# Mutating a minibinder against a Salmonella DeoR family regulator

The target was a DeoR family transcriptional regulator from Salmonella.

Target sequence: MADYLTTTSIIHRATTRLLQHVDNLVARAARIDLFLYKSGRLSRLSGRQVTLLNITLAEPGKKYSTAGVAEALGVSDNTARNDLRTLARENLLTEISENDLKTVFKVSWDLN

Starting binder: PLFFWQKKASKKLIRRFILKSFKEFREKELEELKNEGIDDEDIKQQIISITKIGAEAFIKAVL

Computed backbone of the complex, before any changes:
């Protein structure tokens, strides 16, 4: 009996948190779209590039290599490099030269 | 109603993003149960099930 009530309470809490998680995902995506629109960037970005930006903003401290992005997006290294460089040109990512042979990117701003 | 998800964004990429986000949610919930001293397999499986169902419902709604 006590295990039943405890289980119901835990599942209710998890369900409530899941609904909040969904609301947060929707709100974050809407804030990114609005920011890009108001700043004049949206017309210069492809849907793939906006999706990549959303991914990077979910983990803002992470550094992204061309090879890693190419694999994640299912595109060529050249396409991934162009996408990352486009976002860096728009001041949405920062390009970091870790050495002569390695360049990575990380988020340069925060929607908070 | 998300602009990037309605415009020519890859459905495969959006699906990957959503699935990753719900996996992270699930992991946080399971870790919290562990921290609370709860080691009940039925509760863990229900949390896994609701996040799976929730993720597929959300993907269906936006894609």
């Amino acid at each position: 009996m006590a295990d039943y009530l405890t289980t119901t309470s835990i599942i209710h809490r998890a369900t409530t948190r899941l609904l909040q998680h969904v609301d947060n995902l929707v709100a974050r995506a809407a804030r990114i779209d609005l920011f890009l629109y108001k700043s004049g960037r949206l017309s210069r970005l492809s849907g793939r590039q906006v999706t990549l930006l959303n991914i990077t903003l979910a983990e803002p401290g992470k550094k992204y290599s061309t090879a890693g992005v190419a694999e994640a997006l299912g595109v060529s290294d050249n396409t991934a490099r162009n996408d990352l460089r486009t976002l860096a040109r728009e001041n949405l990512l920062t390009e970091i030269s870790e050495n002569d042979l390695k360049t990575v990117f990380k988020v340069s701003w925060d929607l908070n | 109603p998300l602009f990037f998800w309605q415009k020519k964004a890859s459905k495969k990429l959006i699906r990957r993003f959503i699935l990753k986000s719900f996996k992270e949610f699930r992991e946080k919930e399971l870790e919290e149960l562990k921290n609370e001293g709860i080691d009940d397999e039925d509760i863990k499986q229900q949390i896994i099930s609701i996040t799976k169902i929730g993720a597929e419902a959300f993907i269906k709604a936006v894609l």

All structures and binding changes here were computed predictions, not measurements.

## Design 1: F4H+E29W

In the starting binder, Phe4 rested against target Val50, and Glu29 formed a salt bridge with target Arg17. F4H+E29W made predicted binding much weaker.

His4 made a backbone hydrogen bond to target Asp33, while Trp29 lay against target Arg13, Ala14 and Arg17. Losing a hydrophobic contact, a charge pair or both probably explained the drop.

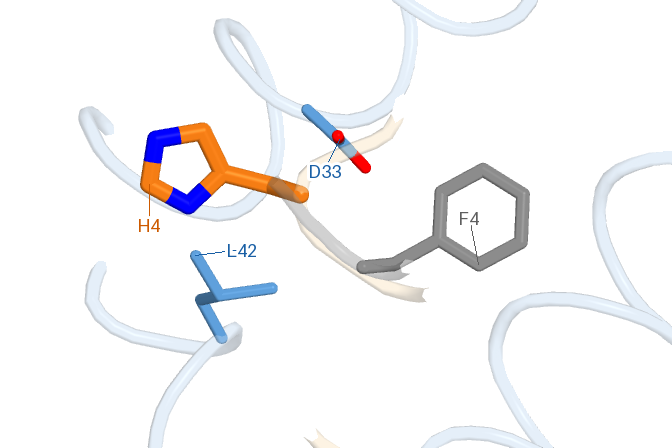
F4H near target Asp33 and Leu42, with the old binder overlaid on the new pose, the old side chain gray, the new one orange and target residues blue. Throughout, dashed lines are the polar contacts of just the one model drawn; the text follows the consensus of the predictions, so the two can differ.

## Design 2: L2W+T51V

Binder Leu2 covered target Val26, Ala29 and Ala30, and binder Thr51 grazed target Leu18. L2W+T51V was notable for hardly moving predicted binding.

Trp2 only brushed target Ala29 and Asp33, and Val51 stayed peripheral. The leucine's packing therefore seemed dispensable.

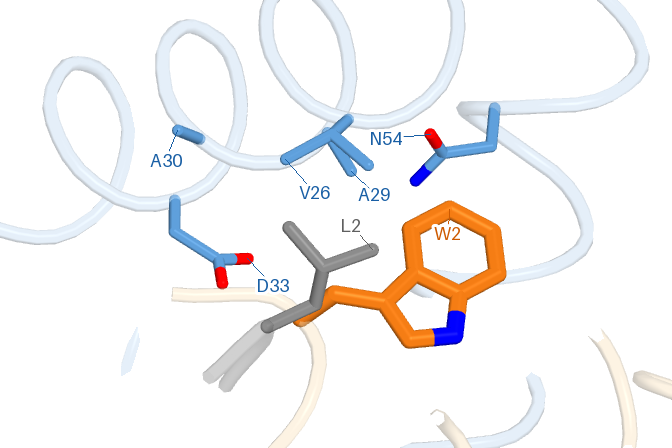
L2W beside target Val26, Ala29, Ala30 and Asp33.

## Design 3: F3M

Binder Phe3, in the first helix, leaned on target Leu42. Introducing F3M left modelled binding intact.

Met3 instead met target Val26 and Ala30 and made a backbone hydrogen bond to Asp33. One hydrophobic contact apparently substituted for another.

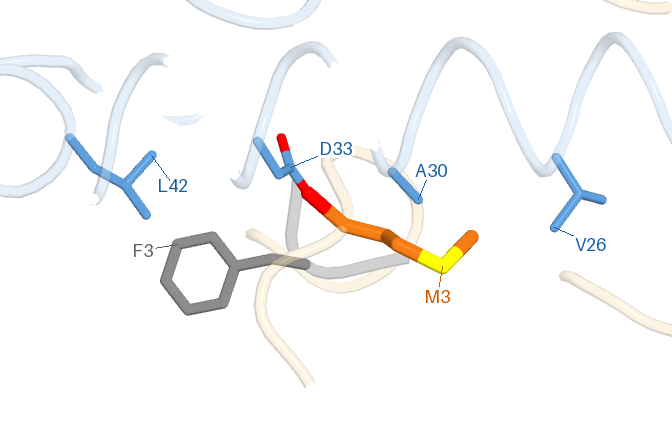
F3M with target Val26, Ala30, Asp33 and Leu42.

## Design 4: L2V+L13M

Binder Leu2 sat on target Val26, Ala29 and Ala30, while Leu13, in the second helix, touched target Arg48 and Leu73. L2V+L13M made no appreciable difference to predicted binding.

Val2 had no stable contact, and Met13 lay against target Arg48 and Thr51. Added packing by binder Trp5, Arg16 and Phe17 may have offset the losses.

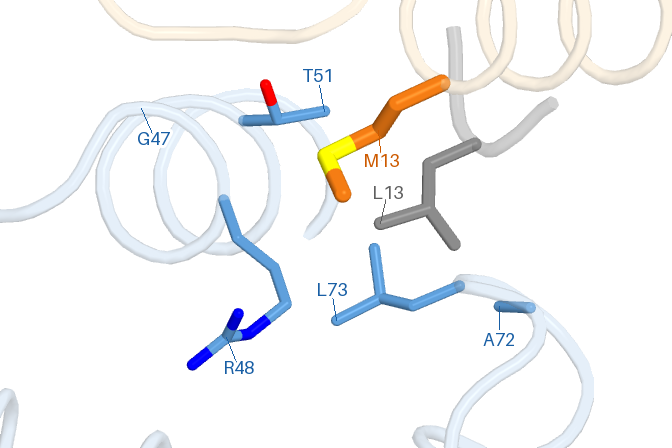
L13M among target Arg48, Thr51 and Leu73.

## Design 5: L2I+R16M

Binder Leu2 contacted the patch around target Ala29, and Arg16 hydrogen-bonded to the backbone of target Ala72. L2I+R16M was worth a look because computed binding held about level.

Both new side chains only skimmed the target. Methionine cannot replace arginine's side-chain hydrogen bond, so that bond probably contributed little.

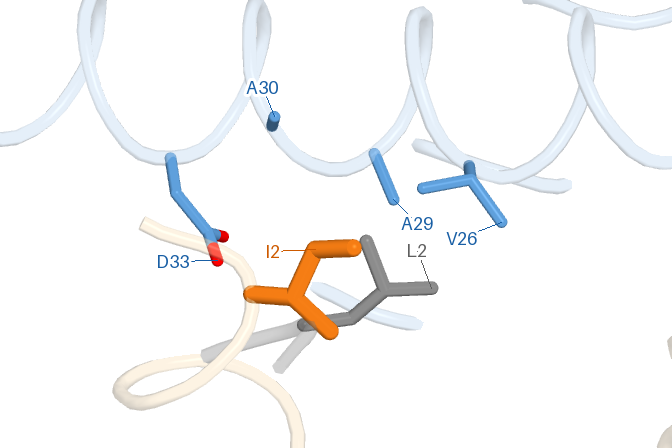
L2I near target Val26, Ala29, Ala30 and Asp33.

## Design 6: E32D+E36A

Late in the binder's second helix, Glu32 paired with target Arg13 and Arg17, and Glu36 with Arg13. Introducing E32D+E36A left predicted binding essentially unchanged.

Asp32 kept the bridge to Arg17, but Ala36 had no lasting partner. The Arg13 bridges seemed expendable, perhaps because water competes well for such charges.

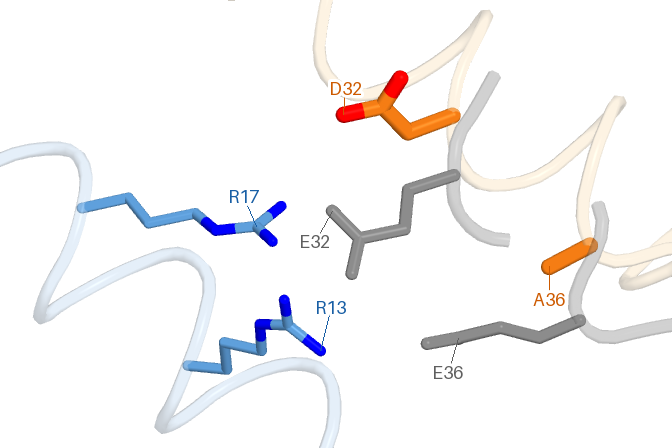
E32D+E36A opposite target Arg13 and Arg17.

## Design 7: F25L+I43Y

Binder Phe25 lay across target Arg17, Leu18 and His21, and Ile43, in the third helix, met target Thr7 and Ile10. F25L+I43Y made modelled binding weaker.

Leu25 lost the Arg17 contact, while Tyr43 kept isoleucine's partners and added a hydrogen bond to Thr7. Reduced packing at 25 or extra bulk at 43 could have been responsible.

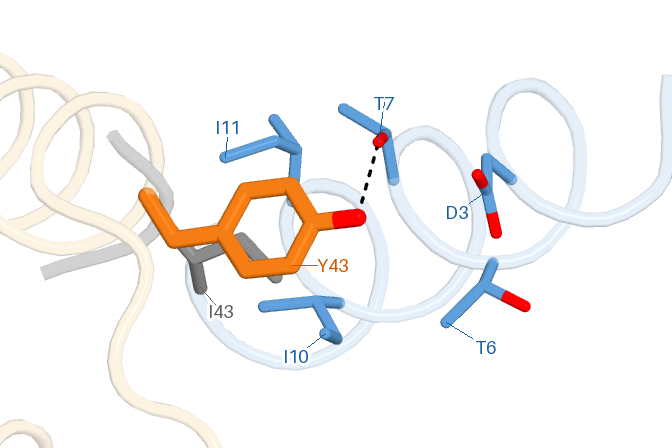
I43Y beside target Thr7, Ile10 and Ile11.

## Design 8: F25V+I38T

Binder Phe25 spanned target Arg17, Leu18 and His21, and the binder's loop residue Ile38 touched target Ile10. F25V+I38T was informative in that predicted binding scarcely shifted.

Val25 retained only His21, and Thr38 still reached Ile10. Tolerance of so small a residue at 25 cast suspicion on Tyr43 in design 7, though I43Y was never tested alone.

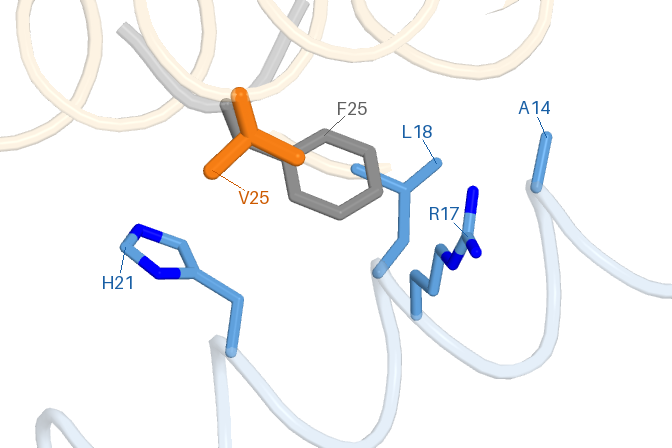
F25V facing target Arg17, Leu18 and His21.

## Design 9: K7E+L13D

The starting binder was still the running best. Its Lys7 had no stable target contact, and its Leu13 touched target Arg48 and Leu73. Introducing K7E+L13D raised predicted binding, and both mutations were carried forward.

Glu7 remained unengaged, and Asp13 merely grazed target Thr51. The first helix's contacts shifted, however: binder Phe4 met target Tyr37, and Trp5 gained a backbone hydrogen bond to target Asp33. Better seating of this helix, or negative charge near target Arg48, may have helped, but neither mutation could be credited alone.

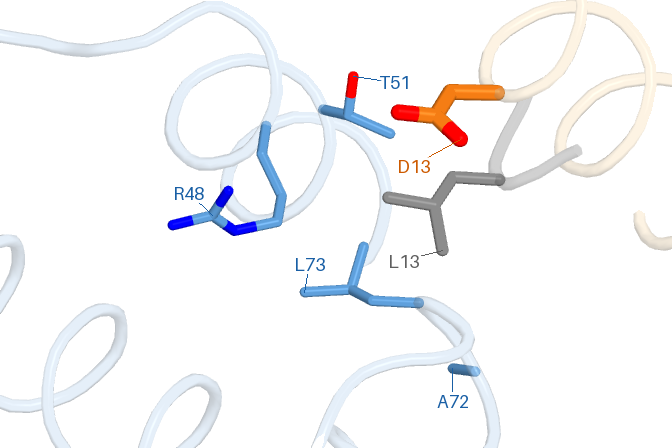
L13D near target Arg48, Thr51 and Leu73.

## Design 10: Q6L

Binder Gln6, in the first helix, made no consistent contact with the target. Q6L made predicted binding stronger and joined the running best.

Leu6 made none either, so contacts did not explain the gain. Leucine favors helices and might have steadied this one.

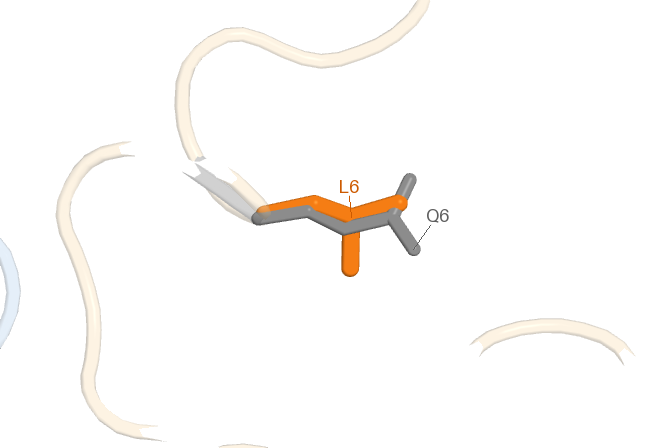
Q6L, with no target residue near enough to be drawn.

## Design 11: K20Y+E24R

In the binder's second helix, Lys20 lacked a regular partner, and Glu24 sat near the like charge of target Glu59. K20Y+E24R deserved a look because it improved computed binding, and both mutations were kept.

Tyr20 settled against target Ile55 and Ala72, and Arg24 formed a salt bridge with Glu59. Covering a hydrophobic patch and turning repulsion into attraction were both plausible causes, though their shares were unresolved.

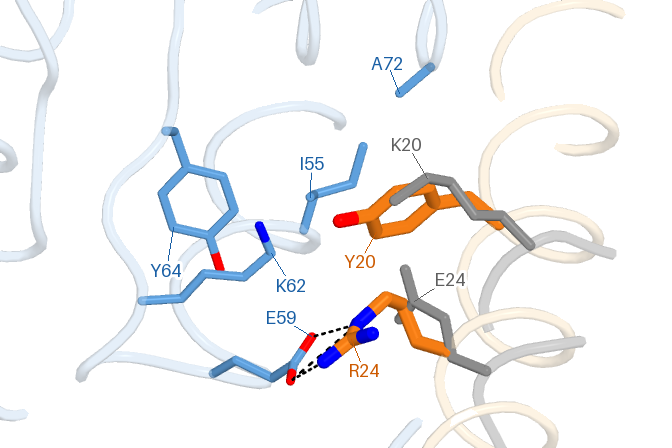
K20Y+E24R with target Ile55, Glu59 and Ala72.

## Design 12: D40Y

Asp40, in a binder loop, brushed target Ala2. Introducing D40Y left predicted binding about where it was.

Tyr40 pressed more fully against Ala2, while binder Ile50 lost target Ala14. Packing against a probably mobile chain end seemed to offer little.

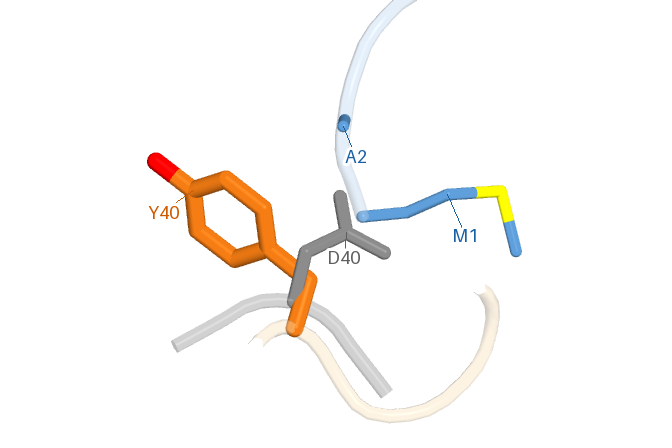
D40Y beside target Met1 and Ala2.

## Design 13: D13L+Y20E

In the running best, Asp13 rested against target Arg48, and Tyr20 against target Ile55 and Ala72. D13L+Y20E made modelled binding weaker.

Leu13 touched target Arg48, Thr51 and Leu73, but Glu20 found no partner, and binder Lys12 and Arg16 lost hydrogen bonds to the target backbone. Glutamate likely suited the hydrophobic patch poorly, although restoring leucine may also have cost something.

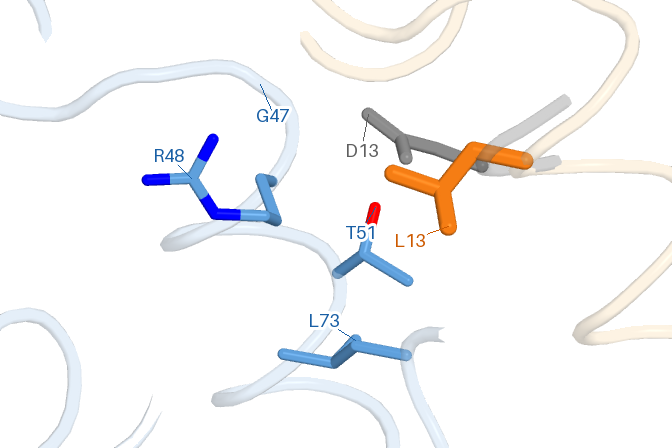
D13L among target Arg48, Thr51 and Leu73.

## Design 14: F4Y+F17T

Binder Phe4 nestled among target Asp33, Tyr37 and Leu42, and Phe17 among target Leu25, Thr51, Asn54 and Ile55. F4Y+F17T merited attention because it severely impaired predicted binding.

Tyr4 traded Tyr37 for target Val50 and hydrogen-bonded to the Leu42 backbone, while Thr17 kept only Thr51. Removing the large ring at 17 seemed the likelier cause, but both steep declines so far had also made position 4 more polar.

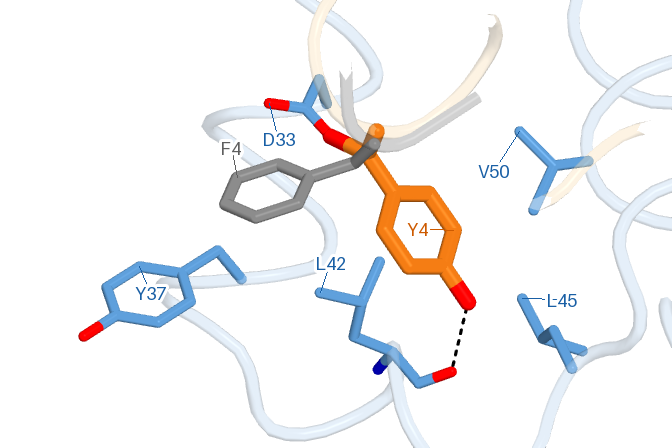
F4Y with target Asp33, Tyr37, Leu42 and Val50.

## Design 15: K12E+N35K

Binder Lys12 hydrogen-bonded to the backbone of target Gly74, whereas binder Asn35 had no stable contact. Introducing K12E+N35K preserved predicted binding at about the same level.

Neither new residue engaged the target, and binder Arg16 lost its bonds to the backbone of target Glu71, Ala72 and Leu73. As in design 5, these bonds appeared to matter little.

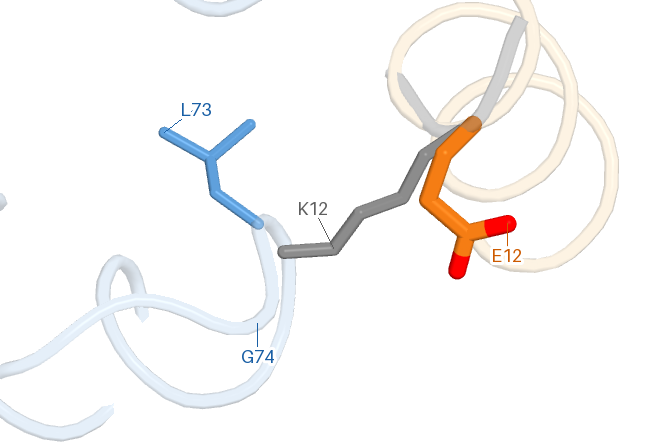
K12E near target Leu73 and Gly74.

## Design 16: E32R

Binder Glu32 formed a salt bridge with target Arg17. E32R made computed binding little different.

Arg32 lay against Arg17 despite their like charges, and binder Glu36 lost its bridge to target Arg13. Together with design 6, this suggested that charge pairing at this end of the helix was of minor importance.

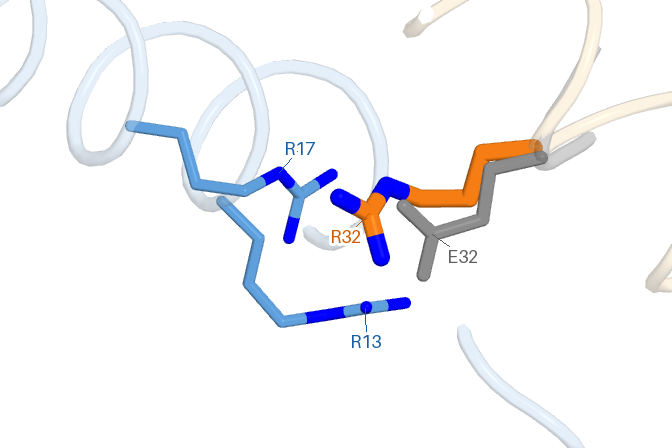
E32R opposite target Arg13 and Arg17.

## Design 17: P1F+A9T

Binder Pro1 skimmed target Ala30 and Asp33, and Ala9, in the loop after the first helix, touched target Gly47. P1F+A9T was of interest because it did not noticeably move predicted binding.

Phe1 leaned on Ala30, and Thr9 added a hydrogen bond to the Gly47 backbone. Binder Trp5 lost its packing against target Thr51 and Asn54, possibly cancelling any benefit.

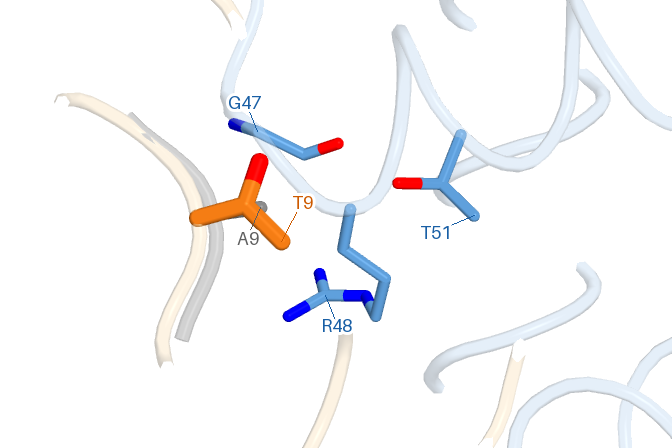
A9T beside target Gly47, Arg48 and Thr51.

## Design 18: E7R+K12E

Binder Glu7 had no consistent partner, and Lys12 bonded to the backbone of target Gly74. Introducing E7R+K12E left modelled binding intact.

Neither replacement held a target contact, and binder Arg16 shed the same bonds as in design 15. Negative charge at 7 thus seemed unnecessary, hinting that L13D had mattered more in design 9.

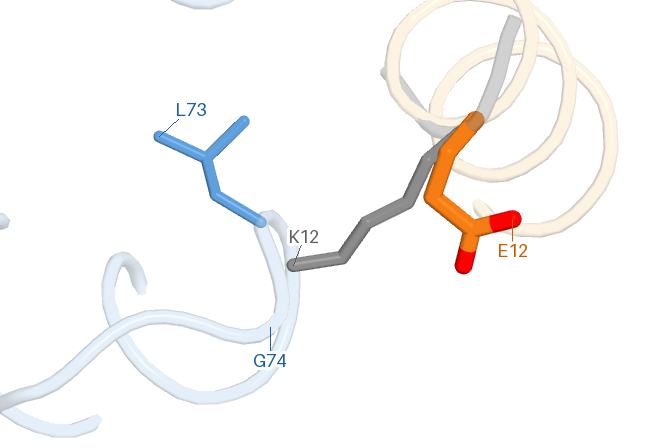
K12E alongside target Leu73 and Gly74.

## Design 19: P1F

Pro1, at the binder's tip, lightly touched target Ala30 and Asp33. P1F alone made no real difference to predicted binding.

Phe1 again met Ala30, and binder Lys12 lost its bond to target Gly74. A terminal ring was perhaps too loosely held to add much.

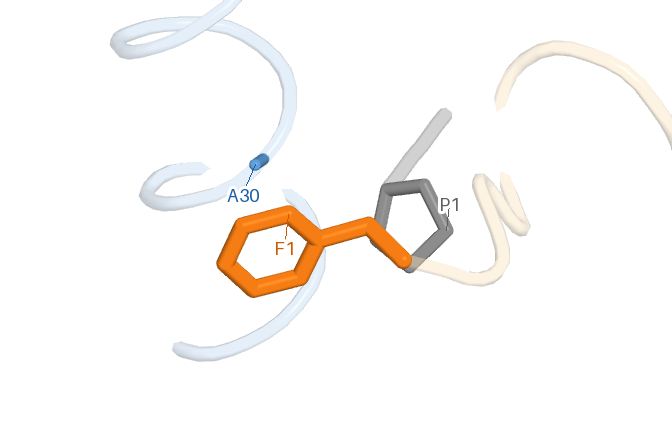
P1F next to target Ala30.

## Overall best: Q6L+K7E+L13D+K20Y+E24R

Design 11 remained the best, combining the mutations from designs 9, 10 and 11. It was predicted to bind far better than the starting binder, with a confidently modelled interface.

Final binder: PLFFWLEKASKKDIRRFILYSFKRFREKELEELKNEGIDDEDIKQQIISITKIGAEAFIKAVL

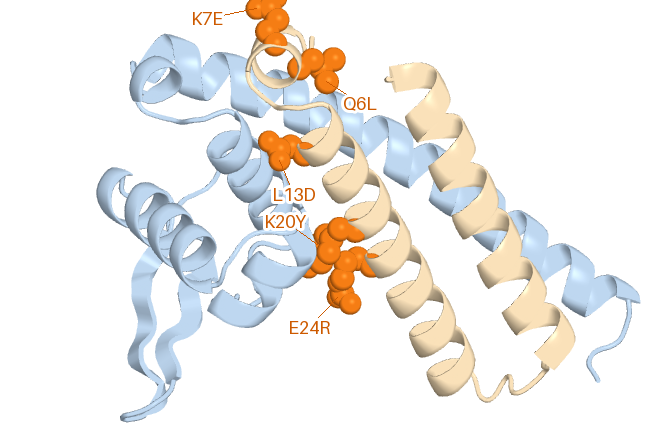
The whole final complex, with the target pale blue, the binder pale orange and the side chains changed from the start as orange spheres.

## What the predictions favored for this target

The predictions favored a binder built around aromatic packing. Binder Phe4 sat against target Tyr37 and Leu42, Phe17 against target Leu25, Thr51, Asn54 and Ile55, and Tyr20 against target Ile55 and Ala72. Every design that replaced one of these rings with something more polar fared worse, although each carried a second mutation. Binder Trp5, Phe22 and Phe58 extended the hydrophobic surface but were never varied.

The favored design also placed arginine at binder position 24 opposite target Glu59, aspartate at 13 beside target Arg48, and leucine at 6 without any steady target contact. It retained binder Glu29 and Ile43, where bulky aromatics appeared only in designs with weaker predicted binding.

The changes to avoid were therefore polar replacements at binder positions 4, 17 and 20, an acid facing target Glu59 and, tentatively, large rings at 29 and 43. Binder positions 1 to 3, 12, 16, 32, 36 and 40 tolerated substitution without improving, so a contact gained or lost there was a poor guide to predicted binding.